The starting design is a helical minibinder of 92 residues that sits against a surface made mostly of loops on a bacterial DUF488 domain-containing protein.

Target sequence: MSAKNYYTVLTIGHSGLELPRFIDRLQRRGIDLVVDVRSYPYSTFAEWFNRDRIENSLRRQGIEYVFMGSQLGALTEDGRFDYIRREKDHAYQTGISRLLEYAQRYHVAVMSSEGDYRLSHRHHLIAQTLLRLSVNVVHITEDDADENATADLFHSVKEEA

Starting binder sequence: MKLFSPEEKLKILDDEKFREIIFKHAKELIKEFGLTEEQAINLVFLAHSQVQEELGEPTPDDEIFAYFDDNFDEVLNEIKEMYRELKKEKEQ

In silico complex, binder last:
């Protein structure tokens, strides 16, 4: 086993991918743990990504699953999208520490809903935090390509709802 | 206004009946405003909290979600207006 000088965390968006294609993307990259960072682990249009169903499907393929949306989801404790406030939340900071513990033991993919990482807190919140901690982050793109995450040039923040 | 904690939201979403009502509204908000699923679901929970506050007395969640379901078009329009107000405040 090689512990690289840096942790590497992958990210993926489930979108409406057919389940075999989603699992294939994970398997080809050797992912053995999915960390679900959706604040609400249910999909309005892709029910096979609802928490219990995706957990069972992944485990049948030898991929562990953990829900961490309460700690790593986009919403602040008061239910708003405010990444500056969220980064300061104790739950979020604890969640990042826990994510890094997983990354020491597993080949981790962080999962959110959006196919395009540029629309997701997985890039604008979590990846930005990890990059500041010198953790390597690789996005699995909508087109099934690997793209290294980079720091936001102008410190972009997802708008609140 | 009393907001749902993350744990309360997850408990509500575990209930298929409540989830279906929430998702019925969320899908239309996604369609109209291009929101993420999380943003749209959050707006529905905020609207629930606003209705709870306007009633001025404790009202069970199932009664409020039943109102959402029974008055779909009216409630959806209220949520849209709430979103427009929130977006306007952010732009200041």
């Amino acid at each position: 086993m090689s512990a690289k000088n840096y942790y590497t965390v992958l990210t993926i968006g489930h979108s409406g991918l057919e389940l075999p294609r989603f699992i294939d993307r994970l398997q080809r990259r050797g992912i053995d743990l999915v960390v679900d960072v959706r604040s609400y682990p249910y999909s309005t249009f892709a029910e096979w990504f609802n928490r219990d169903r995706i957990e069972n499907s992944l485990r049948r393929q030898g991929i562990e699953y953990v829900f961490m949306g309460s700690q790593l989801g986009a919403l602040t404790e008061d239910g708003r999208f405010d990444y500056i406030r969220r980064e300061k939340d104790h739950a979020y900071q604890t969640g990042i520490s826990r994510l890094l513990e997983y990354a020491q033991r597993y080949h981790v993919a962080v999962m959110s809903s959006e196919g395009d990482y540029r629309l997701s807190h997985r890039h604008h919140l979590i990846a930005q935090t990890l990059l500041r901690l010198s953790v390597n982050v690789v996005h699995i793109t909508e087109d099934d390509a690997d793209e290294n995450a980079t720091a936001d040039l102008f410190h972009s923040v997802k708008e609140e709802a | 206004m009393k907001l749902f904690s993350p744990e309360e939201k997850l408990k509500i979403l575990d209930d298929e009946k409540f989830r279906e009502i929430i998702f019925k509204h969320a899908k239309e908000l996604i369609k109209e405003f291009g929101l993420t699923e999380e943003q749209a679901i959050n707006l529905v929970f905020l609207a629930h909290s606003q209705v709870q506050e306007e009633l001025g007395e404790p009202t069970p969640d199932d009664e409020i979600f039943a109102y959402f379901d029974d008055n779909f078009d009216e409630v959806l329009n209220e949520i849209k207006e709430m979103y427009r107000e929130l977006k306007k405040e952010k732009e200041q």

The binder's first three helices gather around the target loop from Ser39 to Phe45, while its fifth helix reaches the target's C-terminal tail. Every structure and every verdict on binding here comes from computation, not from experiment. Each variant is compared with its parent, the best design up to that point.

## Variant 1: L10F

Binder Leu10, in the first helix, rests against target Tyr40, Pro41 and Phe67. Replacing it with phenylalanine is predicted to weaken binding. The ring keeps Pro41 and Phe67 but loses Tyr40, and binder Lys90 loses its packing against the target's tail. A branched aliphatic side chain probably fits here better than a flat ring.

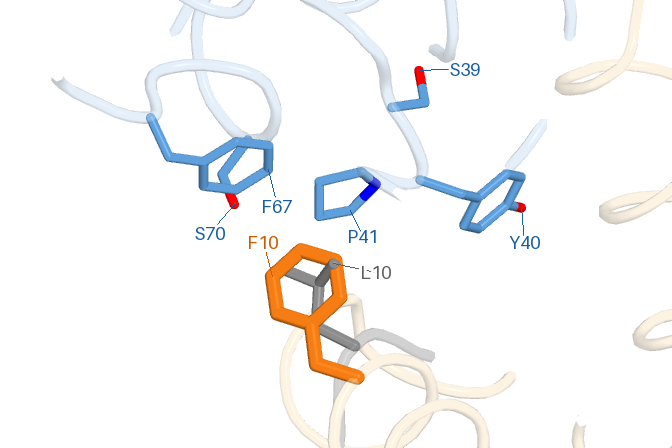
L10F beside target Tyr40, Pro41 and Phe67, with the old side chain gray, the new one orange and target residues blue. In every panel, a dashed line is a polar contact in that particular model; the discussion ignores those that don't recur across predictions.

## Variant 2: L13S

Serine replaces binder Leu13, which lies against target Tyr40 and Tyr42. Predicted affinity decreases sharply, and the binder can no longer be placed reliably. A small polar side chain presumably cannot cover the two aromatic rings as leucine does.

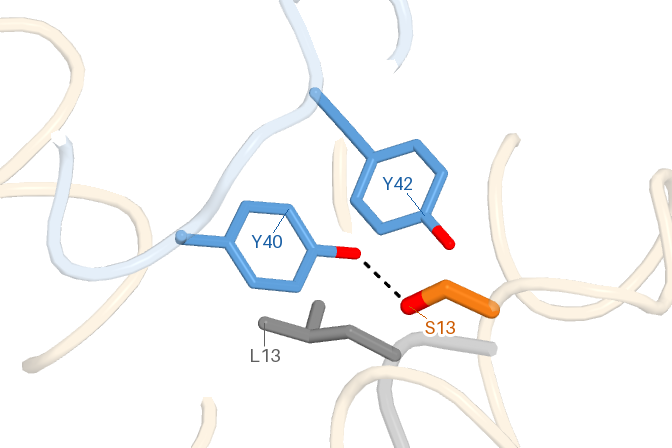
L13S with target Tyr40 and Tyr42.

## Variant 3: R19Y

In the second helix, binder Arg19 leans on target Tyr42. The tyrosine variant is predicted to bind far worse and yields no dependable model of the complex. Arginine's flexible chain may lie along the target ring in a way that a rigid aromatic group cannot.

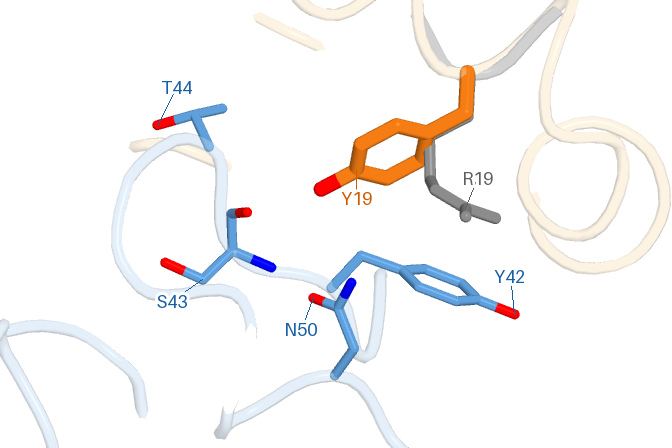
R19Y overlaid on the parent's pose, near target Tyr42, Ser43, Thr44 and Asn50.

## Variant 4: L10W and R19L

Two binder residues change together: Leu10, which touches target Tyr40, Pro41 and Phe67, and Arg19, which touches target Tyr42. This variant is far inferior by the score, and its placement is uncertain. Crowding by tryptophan and the loss of arginine's reach are both plausible causes.

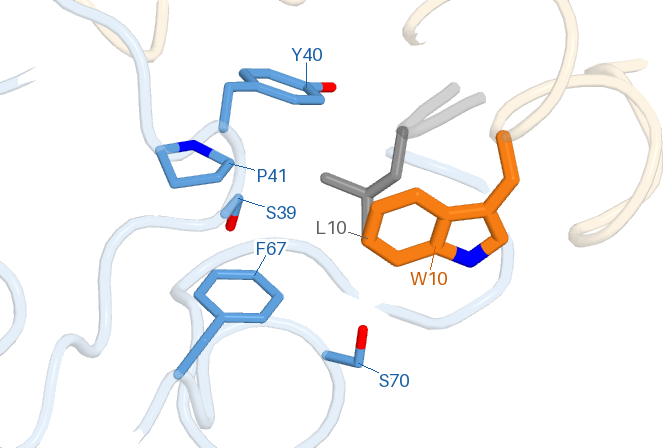
L10W overlaid on the parent's pose, near target Tyr40, Pro41 and Phe67.

## Variant 5: E38Y and Q39F

In the third helix, binder Glu38 hydrogen-bonds to the backbone of target Ser39 and touches Tyr40, while binder Gln39 meets target Phe81. Making both aromatic is predicted to weaken binding. The binder shifts, bringing its Tyr38 against target Tyr40, Leu75 and Glu160, and its Phe39 against Ala161. A new salt bridge from binder Asp14 to target Arg51 apparently fails to offset the hydrogen bonds lost at binder positions 9, 38 and 90.

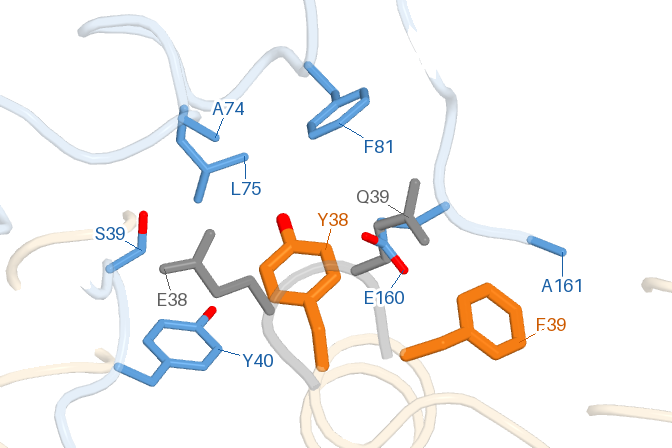
E38Y and Q39F among target Ser39, Tyr40, Leu75, Phe81, Glu160 and Ala161.

## Variant 6: T36E

Binder Thr36, in a loop, just grazes target Glu114. With glutamate in its place, predicted affinity decreases. Two negative charges now sit close together and probably repel, and binder Lys90 also loses its hold on the target's tail.

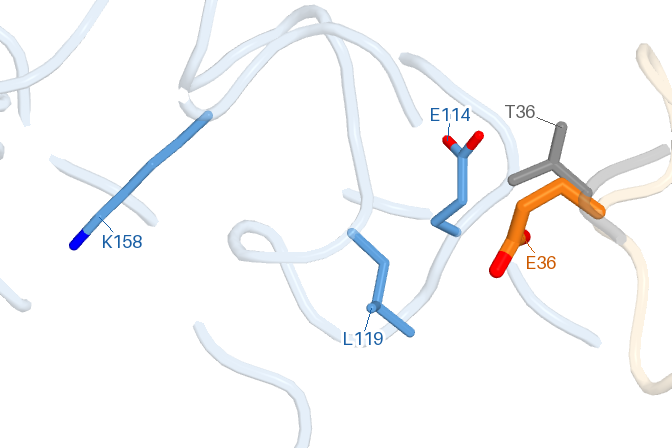
T36E near target Glu114, Leu119 and Lys158.

## Variant 7: D14W

Tryptophan replaces binder Asp14, which hydrogen-bonds to target Tyr42. Predicted binding is essentially unchanged, and the parent stays. The indole only brushes target Tyr42 and Asp52; elsewhere, binder Glu38 gains a hydrogen bond to target Ser39 and binder Lys90 loses packing. The aspartate's hydrogen bond seems dispensable.

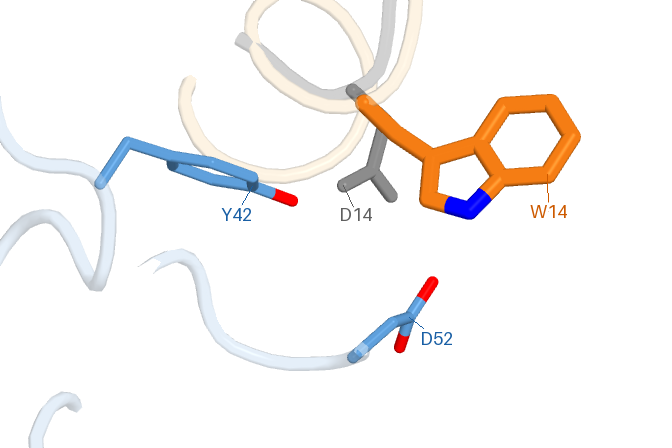
D14W with target Tyr42 and Asp52.

## Variant 8: F23Y and K90Q

Binder Phe23 covers target Tyr42, Ser43 and Thr44, while binder Lys90 touches target Glu159 and Glu160 and hydrogen-bonds to the former's backbone. The double mutant is predicted to bind worse. Its Tyr23 no longer reaches Tyr42, and its Gln90 makes no lasting contact. Either loss could be responsible.

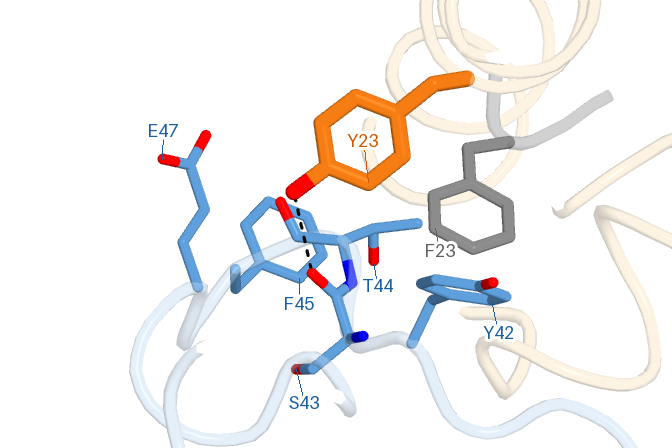
F23Y beside target Tyr42, Ser43 and Thr44.

## Variant 9: E37K and L43W

Binder Glu37 hydrogen-bonds to target Ser43 and Thr44 and lies against target Phe45, whereas binder Leu43 scarcely reaches target Ala161. Together the mutations are predicted to weaken binding greatly, leaving no reliable bound arrangement. Lysine cannot accept hydrogen bonds as a carboxylate does, which is a likely cause, although the bulky tryptophan may contribute.

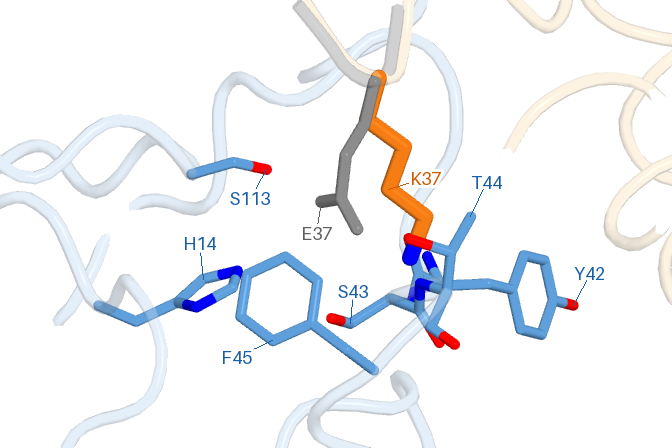
E37K overlaid on the parent's pose, near target Ser43, Thr44 and Phe45.

## Variant 10: K9A

Binder Lys9 both touches and hydrogen-bonds to target Tyr40. Trimming it to alanine is predicted to strengthen binding, and this variant becomes the parent. Ala9 still touches the tyrosine, binder Glu38 gains a hydrogen bond to target Ser39, and binder Lys90 lets go of the tail. Burying and ordering a long charged side chain may have cost more than its hydrogen bond returned.

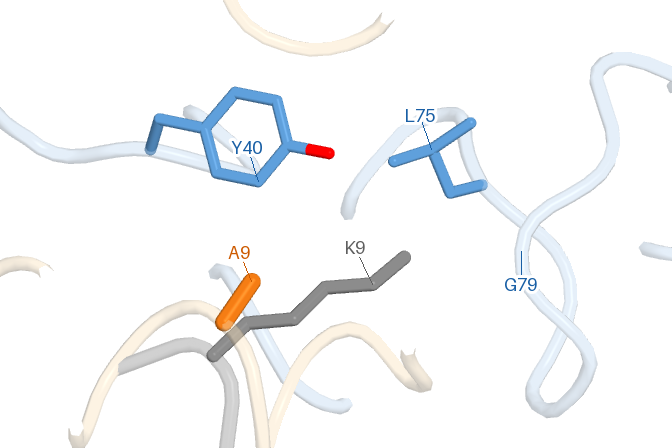
K9A with target Tyr40, Leu75 and Gly79.

## Variant 11: F23L and F45M

Two binder rings are removed: Phe23, over target Tyr42, Ser43 and Thr44, and the binder's own Phe45, against target Tyr40. Predicted affinity decreases steeply, and no trustworthy pose emerges. Aromatic packing against the target tyrosines probably matters, but the two mutations cannot be judged separately.

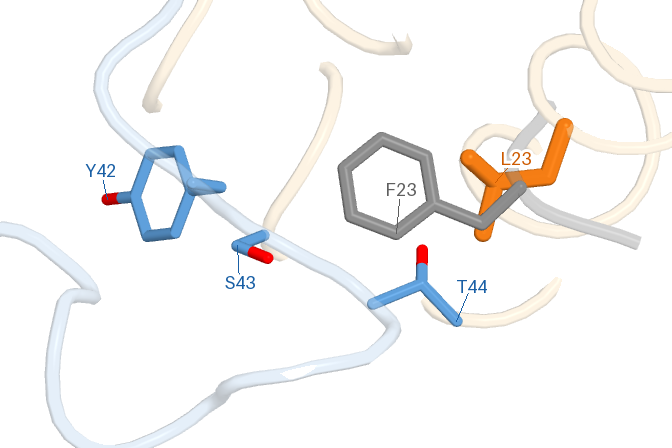
F23L with target Tyr42, Ser43 and Thr44.

## Variant 12: E37L and N42Y

Binder Glu37 hydrogen-bonds to target Ser43 and Thr44, and binder Asn42 hydrogen-bonds to target Tyr40 while touching Phe81. With both replaced, the design is predicted to bind much worse, and its position on the target is unresolved. Leucine cannot reproduce glutamate's polar bonds, and tyrosine may be too large for the asparagine's site.

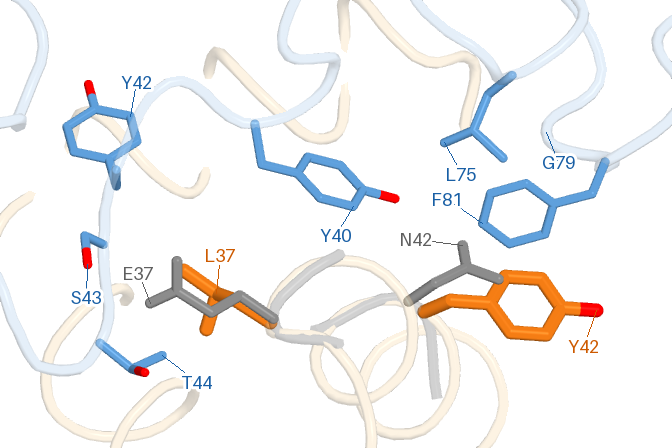
N42Y and E37L overlaid on the parent's pose, near target Tyr40, Ser43, Thr44 and Phe81.

## Variant 13: I41W

Binder Ile41 sits against target Tyr40. The tryptophan variant is greatly inferior by the score. The indole touches target Tyr40 and Tyr42 and hydrogen-bonds to Thr44, and binder Pro6 and Ile30 also gain contacts. However, binder Glu37 loses target Ser43, and binder Glu38 loses a hydrogen bond to Ser39. The added bulk seems to displace polar interactions worth more than the new packing.

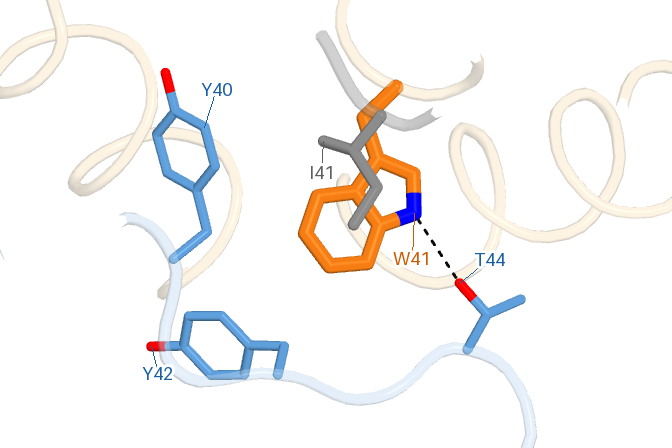
I41W with target Tyr40, Tyr42 and Thr44.

## Variant 14: L3D and D14E

Binder Leu3 touches target Arg80, and in this parent binder Asp14 hydrogen-bonds to target Tyr42 and forms a salt bridge with Arg51. Predicted affinity increases with the two mutations, and both are carried forward. Binder Asp3 lies against target Asp78 despite their like charges, and binder Glu14 only skims Tyr42, so the new side chains offer no clear explanation. The gain may come from binder Pro6 settling onto target Leu75 and Gly79, though binder Glu38 loses its contact with Tyr40.

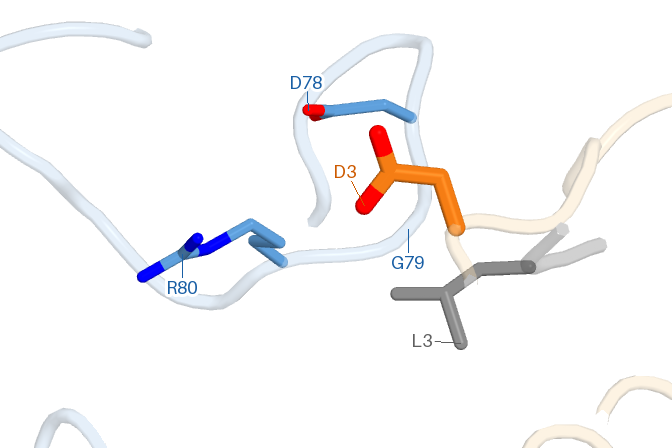
L3D beside target Asp78, Gly79 and Arg80.

## Variant 15: D3L and L13H

Binder Asp3, next to target Asp78, reverts to leucine, and histidine replaces binder Leu13 against target Tyr40 and Tyr42. The pair is predicted to weaken binding severely, with no convincing pose. As with serine, a polar group at position 13 is a likely cause, although the reversion may share the blame.

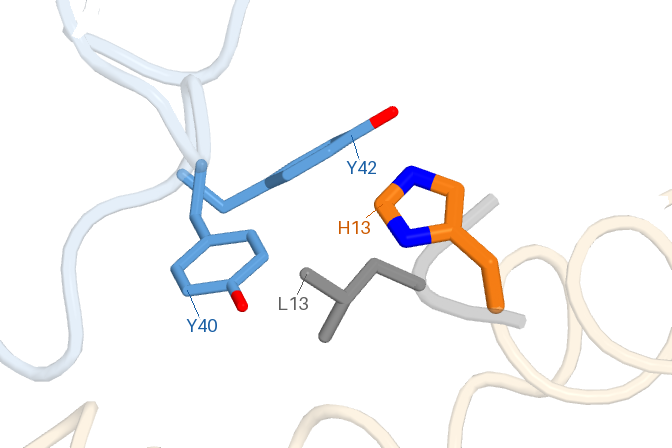
L13H overlaid on the parent's pose, with target Tyr40 and Tyr42.

## Variant 16: F4H and K27S

Binder Phe4 lightly contacts target Tyr40 and the stretch from Glu77 to Gly79, while binder Lys27 touches target Thr44 and hydrogen-bonds to its backbone. This variant is predicted to bind worse. In the binder, His4 finds no stable partner, Ser27 hardly reaches the threonine, and Pro6 leaves target Leu75 and Gly79. Loosening at either site could account for the result.

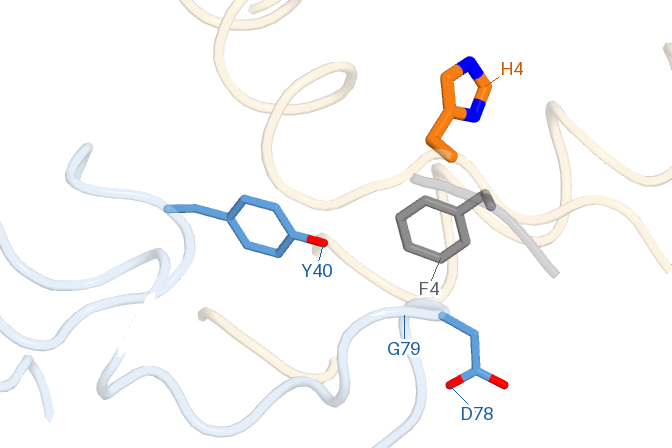
F4H near target Tyr40, Asp78 and Gly79.

## Variant 17: L13I and F18Y

Binder Leu13, against target Tyr40 and Tyr42, becomes isoleucine, and binder Phe18, which has no consistent target contact, becomes tyrosine. The variant is superior by the score and takes over as parent. Ile13 keeps both target tyrosines, Tyr18 still has no regular partner, and binder Ala9 loses touch with Tyr40. These contacts do not explain the gain, which might reflect a subtler fit or a change within the binder.

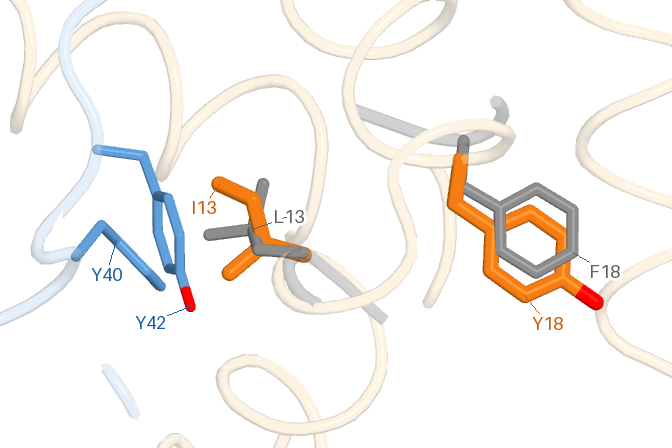
L13I and F18Y with target Tyr40 and Tyr42.

## Variant 18: Q39L

Leucine replaces binder Gln39, which rests on target Phe81. Predicted affinity decreases, so the parent is retained. Leu39 still meets Phe81, while binder Asp3 loses its packing against target Asp78. The cause is unclear, though a polar amide may suit this site better than a hydrocarbon.

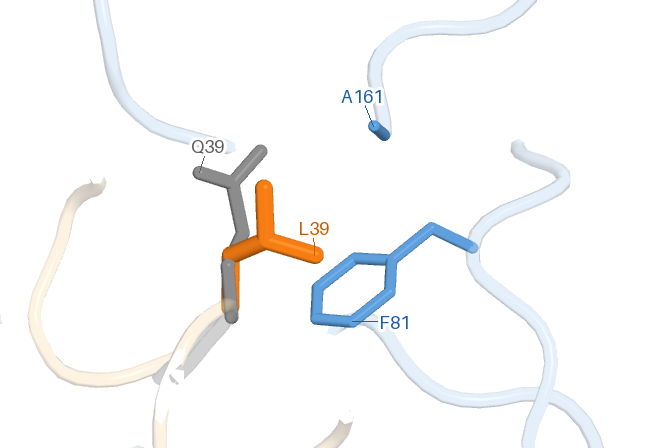
Q39L with target Phe81 and Ala161.

## The resulting design

The best design overall is variant 17, which carries L3D, K9A, L13I, D14E and F18Y and is predicted to bind far better than the starting design.

Final binder sequence: MKDFSPEEALKIIEDEKYREIIFKHAKELIKEFGLTEEQAINLVFLAHSQVQEELGEPTPDDEIFAYFDDNFDEVLNEIKEMYRELKKEKEQ

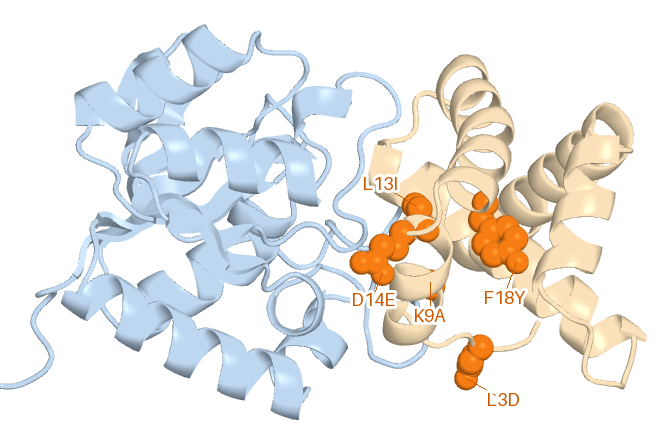
The final complex, with the target pale blue, the binder pale orange and side chains that differ from the start as orange spheres.

Its interface is modelled with confidence. At one edge, binder Asp3 forms a salt bridge with target Arg80, binder Phe4 touches target Gly79, and binder Pro6 lies against target Leu75, Glu77 and Gly79.

The predictions favor a closely fitted cover for target Tyr40, Pro41 and Tyr42. On the binder, that means aliphatic side chains of moderate size at positions 10, 13 and 41, arginine at 19 and, judging from paired mutations, phenylalanine at 23 and 45. Around this cover they favor polar partners: binder Glu37 for target Ser43 and Thr44, Glu38 for target Ser39, Asn42 for target Tyr40 and Gln39 against target Phe81, although only the last is tested alone. Alanine is preferred to lysine at binder position 9, and position 14 is tolerant.

The predictions disfavor aromatic rings at binder positions 10, 19 and 41, polar residues at 13, an acid at 36 beside target Glu114, and extra packing gained at the expense of the hydrogen bonds to target Ser39 and Ser43.